The target was YigI, a medium/long-chain acyl-CoA thioesterase, an enzyme that cleaves fatty acids from coenzyme A. The site was a face of beta strands, with acidic and hydrophobic side chains, bordered by loops. The binder was a nanobody, numbered here sequentially along its chain, as is the target. Every structure and every effect on binding came from computation, with no experiment behind it.

The target sequence: MVPMHKAQDPHFVERVRASFARQPAMVLIGASMPVVEAGYTEIHLPHKPHITQQHGYIHGGVVGMIADSAAGYAASTLTAHETGVLTVEYKLNLLAPAEGQLLIAEGSVVRYGRTLIVTRAEVLAVKHGKKTLCALMQQTIMAVHGKKEKAPQDPLEERQTWNIRA

The starting nanobody: QVQLQESGGGLVQAGGSLRLSCAVSGITVSTNAMYWYRQAPGKQRELVAIIQTNGNTYYADSAKGRFTISRDNTKNTVYLQMDNLKPEDTAVYYCNAYRRRRDYWGQGTQVTVSS

Structure prediction before any mutation:
Amino acid sequence: MVPMHKAQDPHFVERVRASFARQPAMVLIGASMPVVEAGYTEIHLPHKPHITQQHGYIHGGVVGMIADSAAGYAASTLTAHETGVLTVEYKLNLLAPAEGQLLIAEGSVVRYGRTLIVTRAEVLAVKHGKKTLCALMQQTIMAVHGKKEKAPQDPLEERQTWNIRA
Amino acid sequence: QVQLQESGGGLVQAGGSLRLSCAVSGITVSTNAMYWYRQAPGKQRELVAIIQTNGNTYYADSAKGRFTISRDNTKNTVYLQMDNLKPEDTAVYYCNAYRRRRDYWGQGTQVTVSS
Repeated sequence: MVPMHKAQDPHFVERVRASFARQPAMVLIGASMPVVEAGYTEIHLPHKPHITQQHGYIHGGVVGMIADSAAGYAASTLTAHETGVLTVEYKLNLLAPAEGQLLIAEGSVVRYGRTLIVTRAEVLAVKHGKKTLCALMQQTIMAVHGKKEKAPQDPLEERQTWNIRA
Repeated sequence: QVQLQESGGGLVQAGGSLRLSCAVSGITVSTNAMYWYRQAPGKQRELVAIIQTNGNTYYADSAKGRFTISRDNTKNTVYLQMDNLKPEDTAVYYCNAYRRRRDYWGQGTQVTVSS
């Protein structure tokens, strides 16, 4: 059951979709975000060999990536245009193997506060068209007022003097 | 109402080709991930191909190099081009979308590959 929420930014769908399209981690793993609604998102991730752990299930870290992003973008759908979101913490419970052909992360806002936003993500493993809950996340997000998400820049041109290794 | 209608199935000899179509209404193929599944008699349904909202594609190992998923946004239609067909490809092929916690399935189209 998706809670009913009202977005502050009338253009939140375009803003959130653009942000997702710019996230290199989501591009790397091959995820898409077909659903963007006020307080609710869905991220779909096909199974690929390059994101699996040693037994062929999707790596628990990758499960966490799509849960974190789905819950985070769910919060972002409710913020004002100039307000950013930062993940403060989350707890991820891996409830069943992430097996099958596809994962679907369903992110939703539990409570929207001025400073803190509590979100949840449920991750479904799709095998033979049947869906099984394989992970659950509760996430705390901080609203950061006056922060604007940057458009992509050439990272090599700007970041050559700050080589991040760890 | 969301509706998915598959067509283009039939009987073909091994090595032949078929192009399946999925006519979609109620949702837009360019803003949804769209799926092809298949189910052979007595077997579990299996994912064949995905076309994601950004146009990226995924193929099951059994389909790689032989099948191509595509879409026509002006006709709101998804296609599955199947080349070099094998008897093992004999199945009912289903078009599918999942959106807002709901599954949408077409009724399927039969593909039969004779040896």

In the starting model, the binder's CDR3 lay against the strands. Its Tyr98 rested on target Glu42, His44, Ile104 and Lys131 and hydrogen-bonded to Glu106, while its Arg100, Arg101 and Asp103 formed salt bridges with target Glu37, Glu106 and Lys131, respectively. CDR1 reached target His44, CDR2 lay around target Pro34 and Pro46, and the framework met the target loop at His128.

With Thr31Asp/Arg101Tyr, predicted binding deteriorated versus the starting design, which remained the parent sequence. Position 31, in CDR1, only grazed the target either way. In CDR3, Tyr101 still lay against target Tyr40 and Glu106 and reached Val2, but lost arginine's salt bridge to Glu106 and backbone hydrogen bond to Glu42. The added packing probably could not replace those polar contacts.

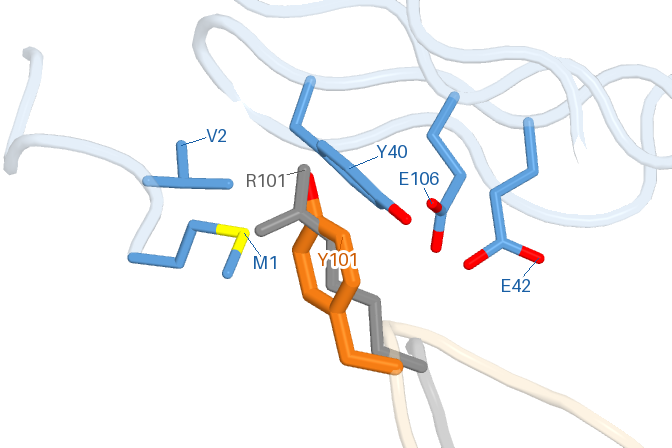
Arg101Tyr is shown near target Tyr40, Glu42 and Glu106, with the old side chain gray, the new one orange and target residues blue. Throughout, dashed lines are the polar contacts of just the one model drawn; a bond that most other predictions lack is treated as absent in the text.

Given Tyr98Phe/Arg100Tyr, modelled binding dropped. No reliable pose emerged, so the new contacts were unknown. Chemically, the mutations removed the hydroxyl that could bond to target Glu106 and the charge that paired with target Glu37, and either loss might have mattered.

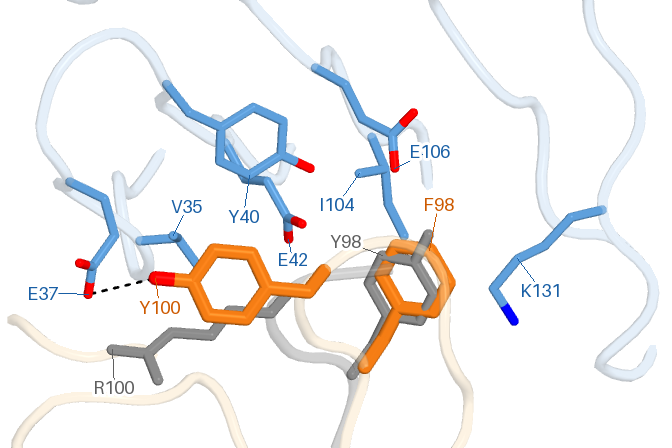
Tyr98Phe/Arg100Tyr is shown with target Glu37, Glu42, Ile104 and Glu106.

The Tyr98Trp/Arg100Tyr variant was predicted to be much the weaker binder, again without a trustworthy pose. Since both this and the previous variant carried Tyr100, the comparison suggested that bulky tryptophan suited position 98 even less than phenylalanine.

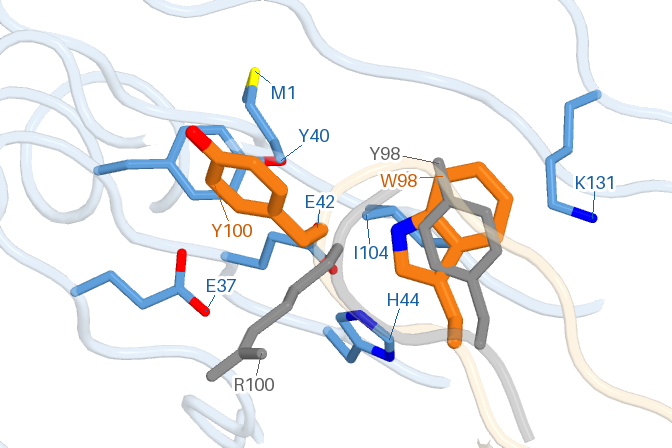
Tyr98Trp/Arg100Tyr is shown with target Glu37, Glu42, His44 and Ile104.

With Tyr98Lys/Asp103Gly, computed binding deteriorated sharply. The model could not place the binder confidently. Lysine had no ring to lay over target Ile104, and glycine had no charge to pair with target Lys131, so both CDR3 mutations were suspects.

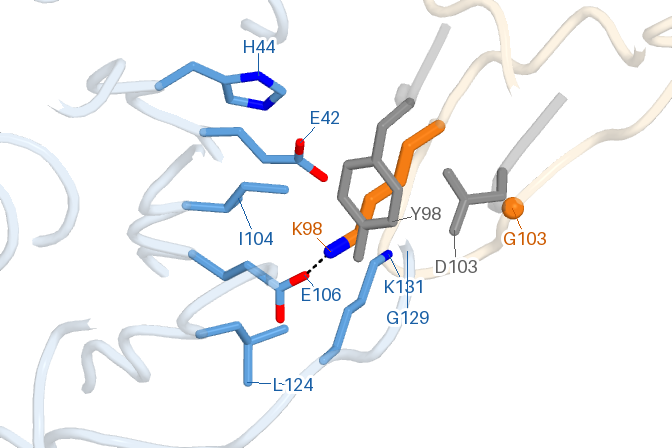
Tyr98Lys/Asp103Gly is shown with target Ile104, Glu106 and Lys131.

Given Thr31Asn/Arg101Lys, predicted binding rose, and this variant became the parent sequence. Asn31 merely brushed target Pro34. Lys101 gave up packing on target Tyr40, but kept the backbone bond to Glu42 and formed salt bridges with both Glu106 and Glu122. A flexible cation plausibly suited this acidic patch, although its effect was not isolated. Framework Tyr37 also settled against target Gly129, as it had in the first variant.

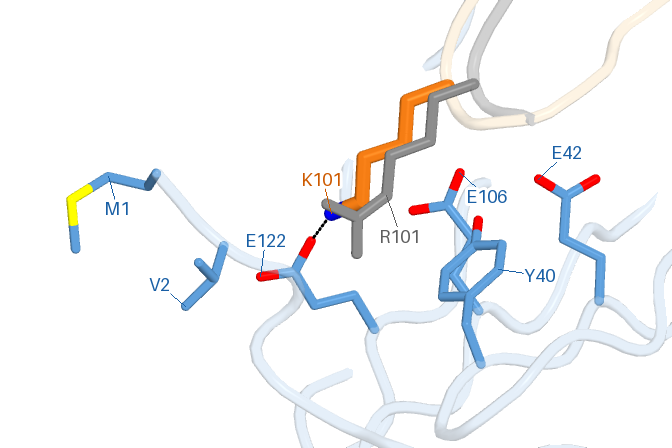
Arg101Lys is shown with target Glu42, Glu106 and Glu122.

The Gln52Thr/Tyr98Met variant, built from this new parent, was expected to bind far more weakly. Its pose was uncertain. In CDR2, Gln52 had hydrogen-bonded to target Ser32 and the backbone of Gly30, a reach that threonine might not match. Methionine, meanwhile, offered neither the ring nor the hydroxyl of Tyr98.

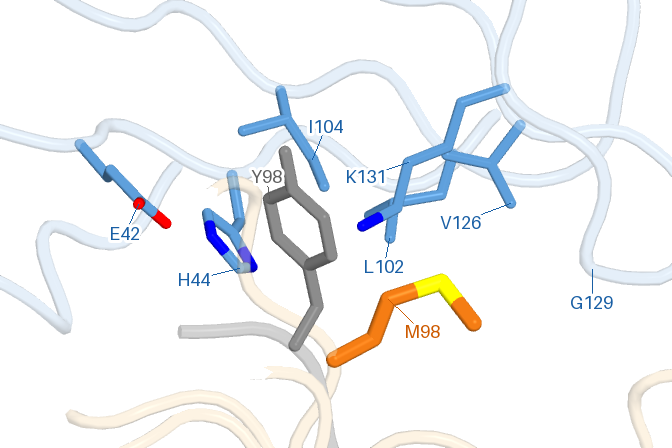
Tyr98Met is shown with target Glu42, His44, Ile104 and Lys131.

With Ala33Gly/Tyr58Glu, modelled binding improved greatly, and both mutations entered the parent sequence. Position 33, in CDR1, remained at the fringe of the interface. In CDR2, Glu58 preserved tyrosine's packing on target Pro46 and added packing and a salt bridge with Lys48. That charge pairing was an attractive explanation, but CDR3 adjusted too: Arg99 traded a salt bridge with target Glu37 for a hydrogen bond to the Pro34 backbone, and Arg100 and Lys101 came to rest on target Tyr40.

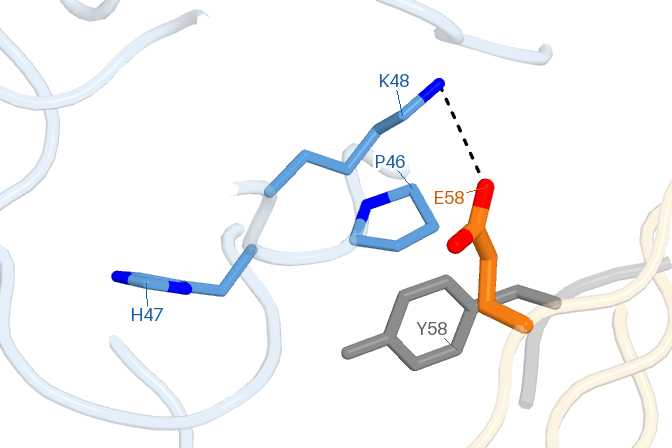
Tyr58Glu is shown with target Pro46, His47 and Lys48.

Given Thr53Ser/Arg99Asp, computed binding stayed about level, and the parent sequence was kept. Ser53, in CDR2, sat against target Pro34 as threonine had. Asp99 lost the bond to that proline's backbone and only skimmed target Val35 and Glu42, while binder Arg100 left target Tyr40. Tolerating a charge reversal suggested that Arg99 was dispensable, unless the serine compensated.

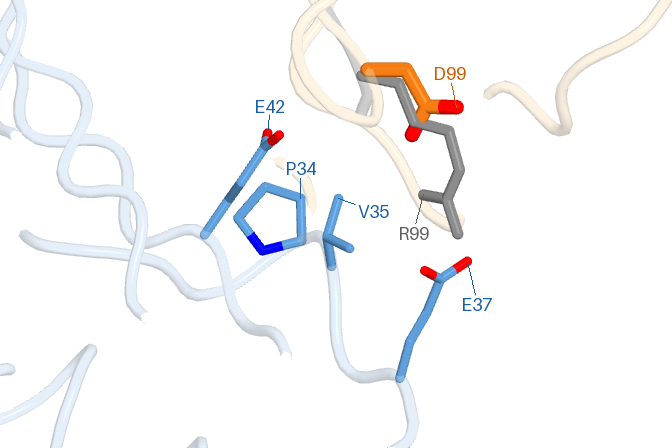
Arg99Asp is shown with target Pro34, Val35, Glu37 and Glu42.

The Arg99Tyr/Arg100Gly variant was predicted to be neither stronger nor weaker, and was not adopted. Tyr99 lay on target Pro34 and Val35. Gly100 lost the contacts with target Glu37 and Tyr40 but retained the backbone bond to Glu42. The whole pose shifted: binder Tyr35 left target His44 and Leu102, while new contacts formed with target Ser32, Gln101 and His128. These may have offset the losses.

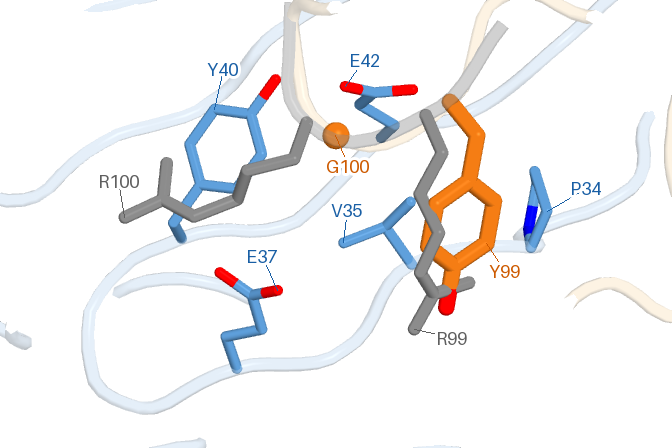
Arg99Tyr/Arg100Gly is shown with target Pro34, Val35, Glu37 and Glu42.

With Tyr98Phe/Arg99Phe, predicted binding deteriorated steeply. There was no dependable pose to inspect. Because position 99 had already accepted an aromatic residue, suspicion fell mainly on losing the Tyr98 hydroxyl and its bond to target Glu106.

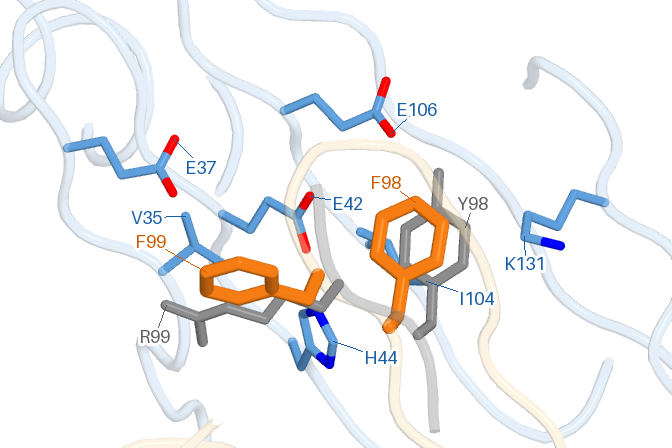
Tyr98Phe/Arg99Phe is shown with target Val35, Glu42, Ile104 and Glu106.

Given Gly33Ala/Lys101Ser, modelled binding dropped sharply. The restored alanine pressed on target Pro34. Ser101 hydrogen-bonded to target Glu106 but lost the Tyr40 packing and the backbone bond to Glu42. Elsewhere, binder Tyr98 moved off target His44 toward Leu124, and binder Glu58 stopped packing on target Lys48. A short, neutral residue probably served the acidic patch poorly, though alanine could also have disturbed the fit.

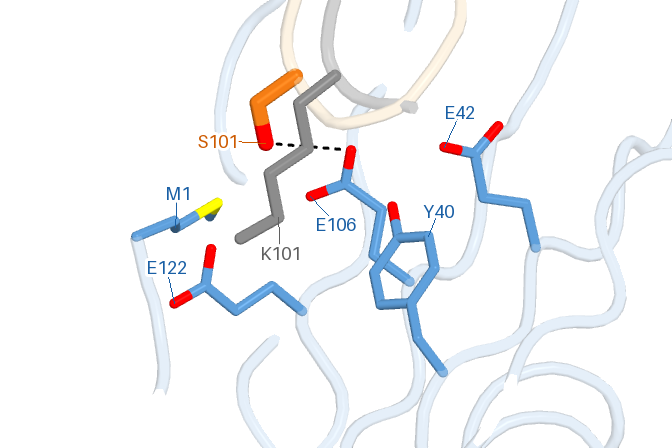
Lys101Ser is shown with target Tyr40, Glu42, Glu106 and Glu122.

The Arg99Tyr/Arg100Asn variant was computed to be a far weaker binder than the parent sequence. Tyr99 kept the bond to the target Pro34 backbone, and Asn100 replaced the salt bridge to target Glu37 with a hydrogen bond. Binder Tyr35 and Gln44 lost hydrogen bonds to target His44 and His128, respectively. Only position 100 distinguished this from the level Arg99Tyr/Arg100Gly variant, so perhaps glycine allowed a rearrangement that asparagine did not.

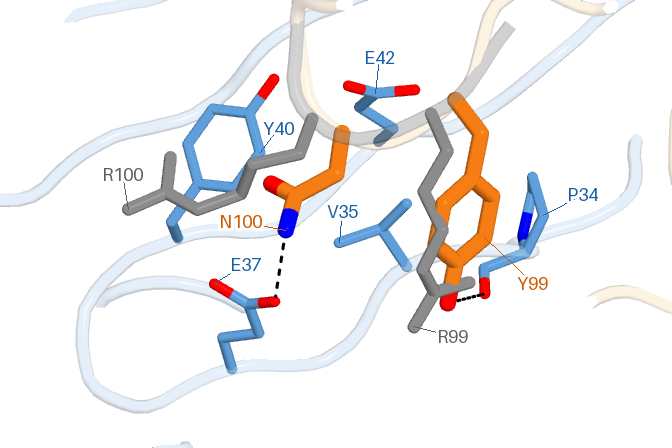
Arg99Tyr/Arg100Asn is shown with target Pro34, Val35, Glu37 and Glu42.

With Tyr35Lys/Gln52Met, predicted binding deteriorated greatly. In CDR1, Tyr35 had hydrogen-bonded to target His44 and packed on Leu102, whereas lysine scarcely reached the leucine. Met52 kept its packing on target Pro46, but its nonpolar side chain could not reproduce glutamine's bonds to Gly30 and Ser32. Both losses likely contributed.

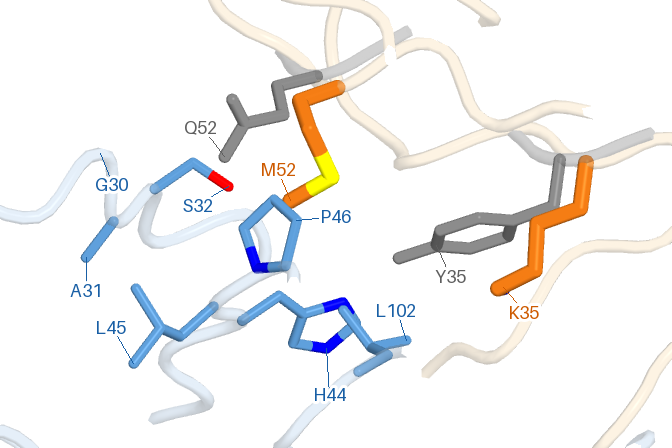
Tyr35Lys/Gln52Met is shown with target Gly30, Ser32, His44, Pro46 and Leu102.

Given Asn32Gly/Tyr35Asn, expected binding fell a long way. Binder position 32 only brushed target Pro34 before and after, but Asn35 made no lasting contact at all, and the binder's hold on target Pro34 and Tyr40 loosened. Asparagine was presumably too short to stand in for tyrosine, although glycine might also have unsettled CDR1.

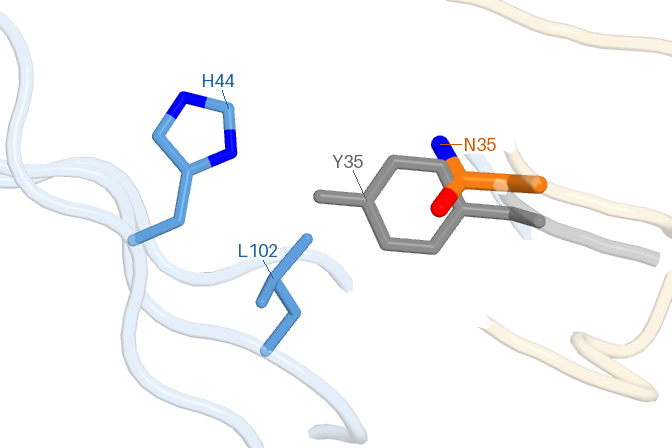
Tyr35Asn is shown with target His44 and Leu102.

The Asn31Thr/Glu58Asp variant was modelled as the weaker binder. Position 31 stayed marginal. Asp58 kept the negative charge but, being a carbon shorter, lost the salt bridge to target Lys48 and the close packing on Pro46 and Lys48. Reach seemed to matter here as well as charge.

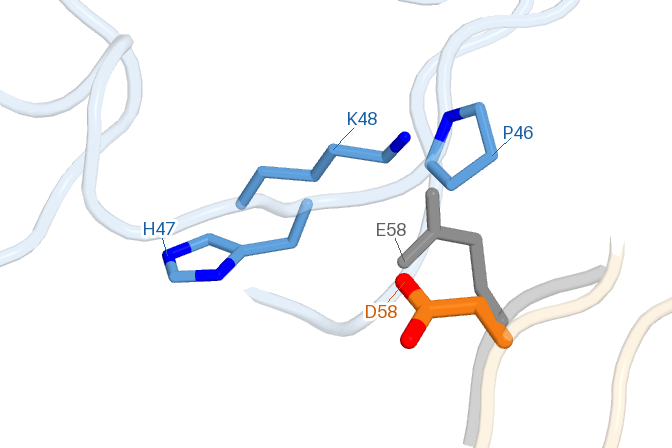
Glu58Asp is shown with target Pro46, His47 and Lys48.

With Thr53Ser/Arg102Thr, predicted binding improved, and this variant became the parent sequence. Ser53 rested on target Pro34 as threonine had, and position 102, in CDR3, made no steady contact with either side chain. The contacts did not explain the gain.

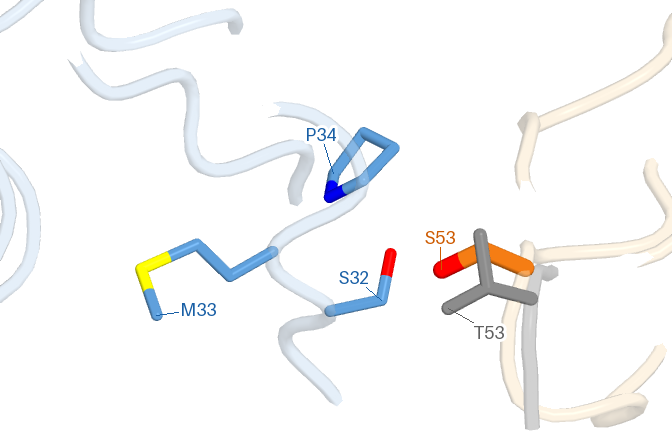
Thr53Ser is shown with target Ser32, Met33 and Pro34.

Given Asn31Ile/Asn54Asp, computed binding dropped heavily. Both positions had been peripheral, and both gained contacts: Ile31 made a backbone hydrogen bond to target Ser32, and Asp54, in CDR2, made a salt bridge with target Lys48. However, binder Gln52, Ser53 and Trp105 lost their packing on target Ser32, Pro34 and Gly129, respectively. The new bonds apparently came at the expense of the wider fit.

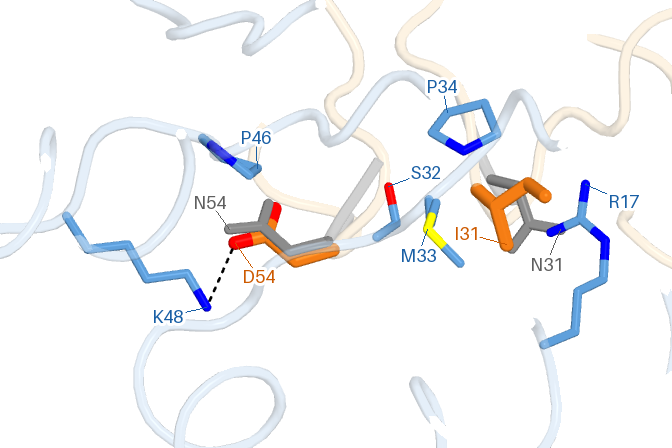
Asn31Ile/Asn54Asp is shown with target Ser32, Pro34 and Lys48, with the old binder laid onto the new pose.

The best design overall therefore carried Thr31Asn/Ala33Gly/Thr53Ser/Tyr58Glu/Arg101Lys/Arg102Thr. It had a confidently modelled interface and was predicted to bind far better than the start.

Its sequence: QVQLQESGGGLVQAGGSLRLSCAVSGITVSNNGMYWYRQAPGKQRELVAIIQSNGNTEYADSAKGRFTISRDNTKNTVYLQMDNLKPEDTAVYYCNAYRRKTDYWGQGTQVTVSS

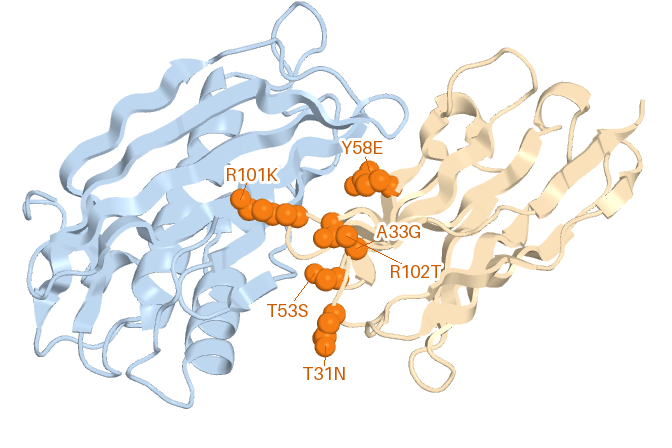
The whole final complex is shown with the target pale blue, the binder pale orange and the side chains that differ from the start as orange spheres.

So what did this target want from a binder? Since mutations came in pairs, the answer is an inference. The predictions favored tyrosine at binder position 98, with its ring over target His44 and Ile104 and its hydroxyl at Glu106, and another at 35, meeting target His44 and Leu102. They favored glutamine at 52 for hydrogen bonds to target Gly30 and Ser32, and an acid as long as glutamate at 58 for target Lys48. Toward the acidic strands, they favored a cation at 101, with lysine in the best design, and arginine at 100, where glycine held level only in a shifted pose. Both positions bonded through their backbones to target Glu42. Binder Asp103 at target Lys131 and the framework contacts around target His128 and Gly129 completed the interface, while position 99 appeared more forgiving.

The predictions argued against replacing either tyrosine or Gln52, shortening Glu58, removing the charge at 101, or adding contacts at the rim that cost the packing already in place.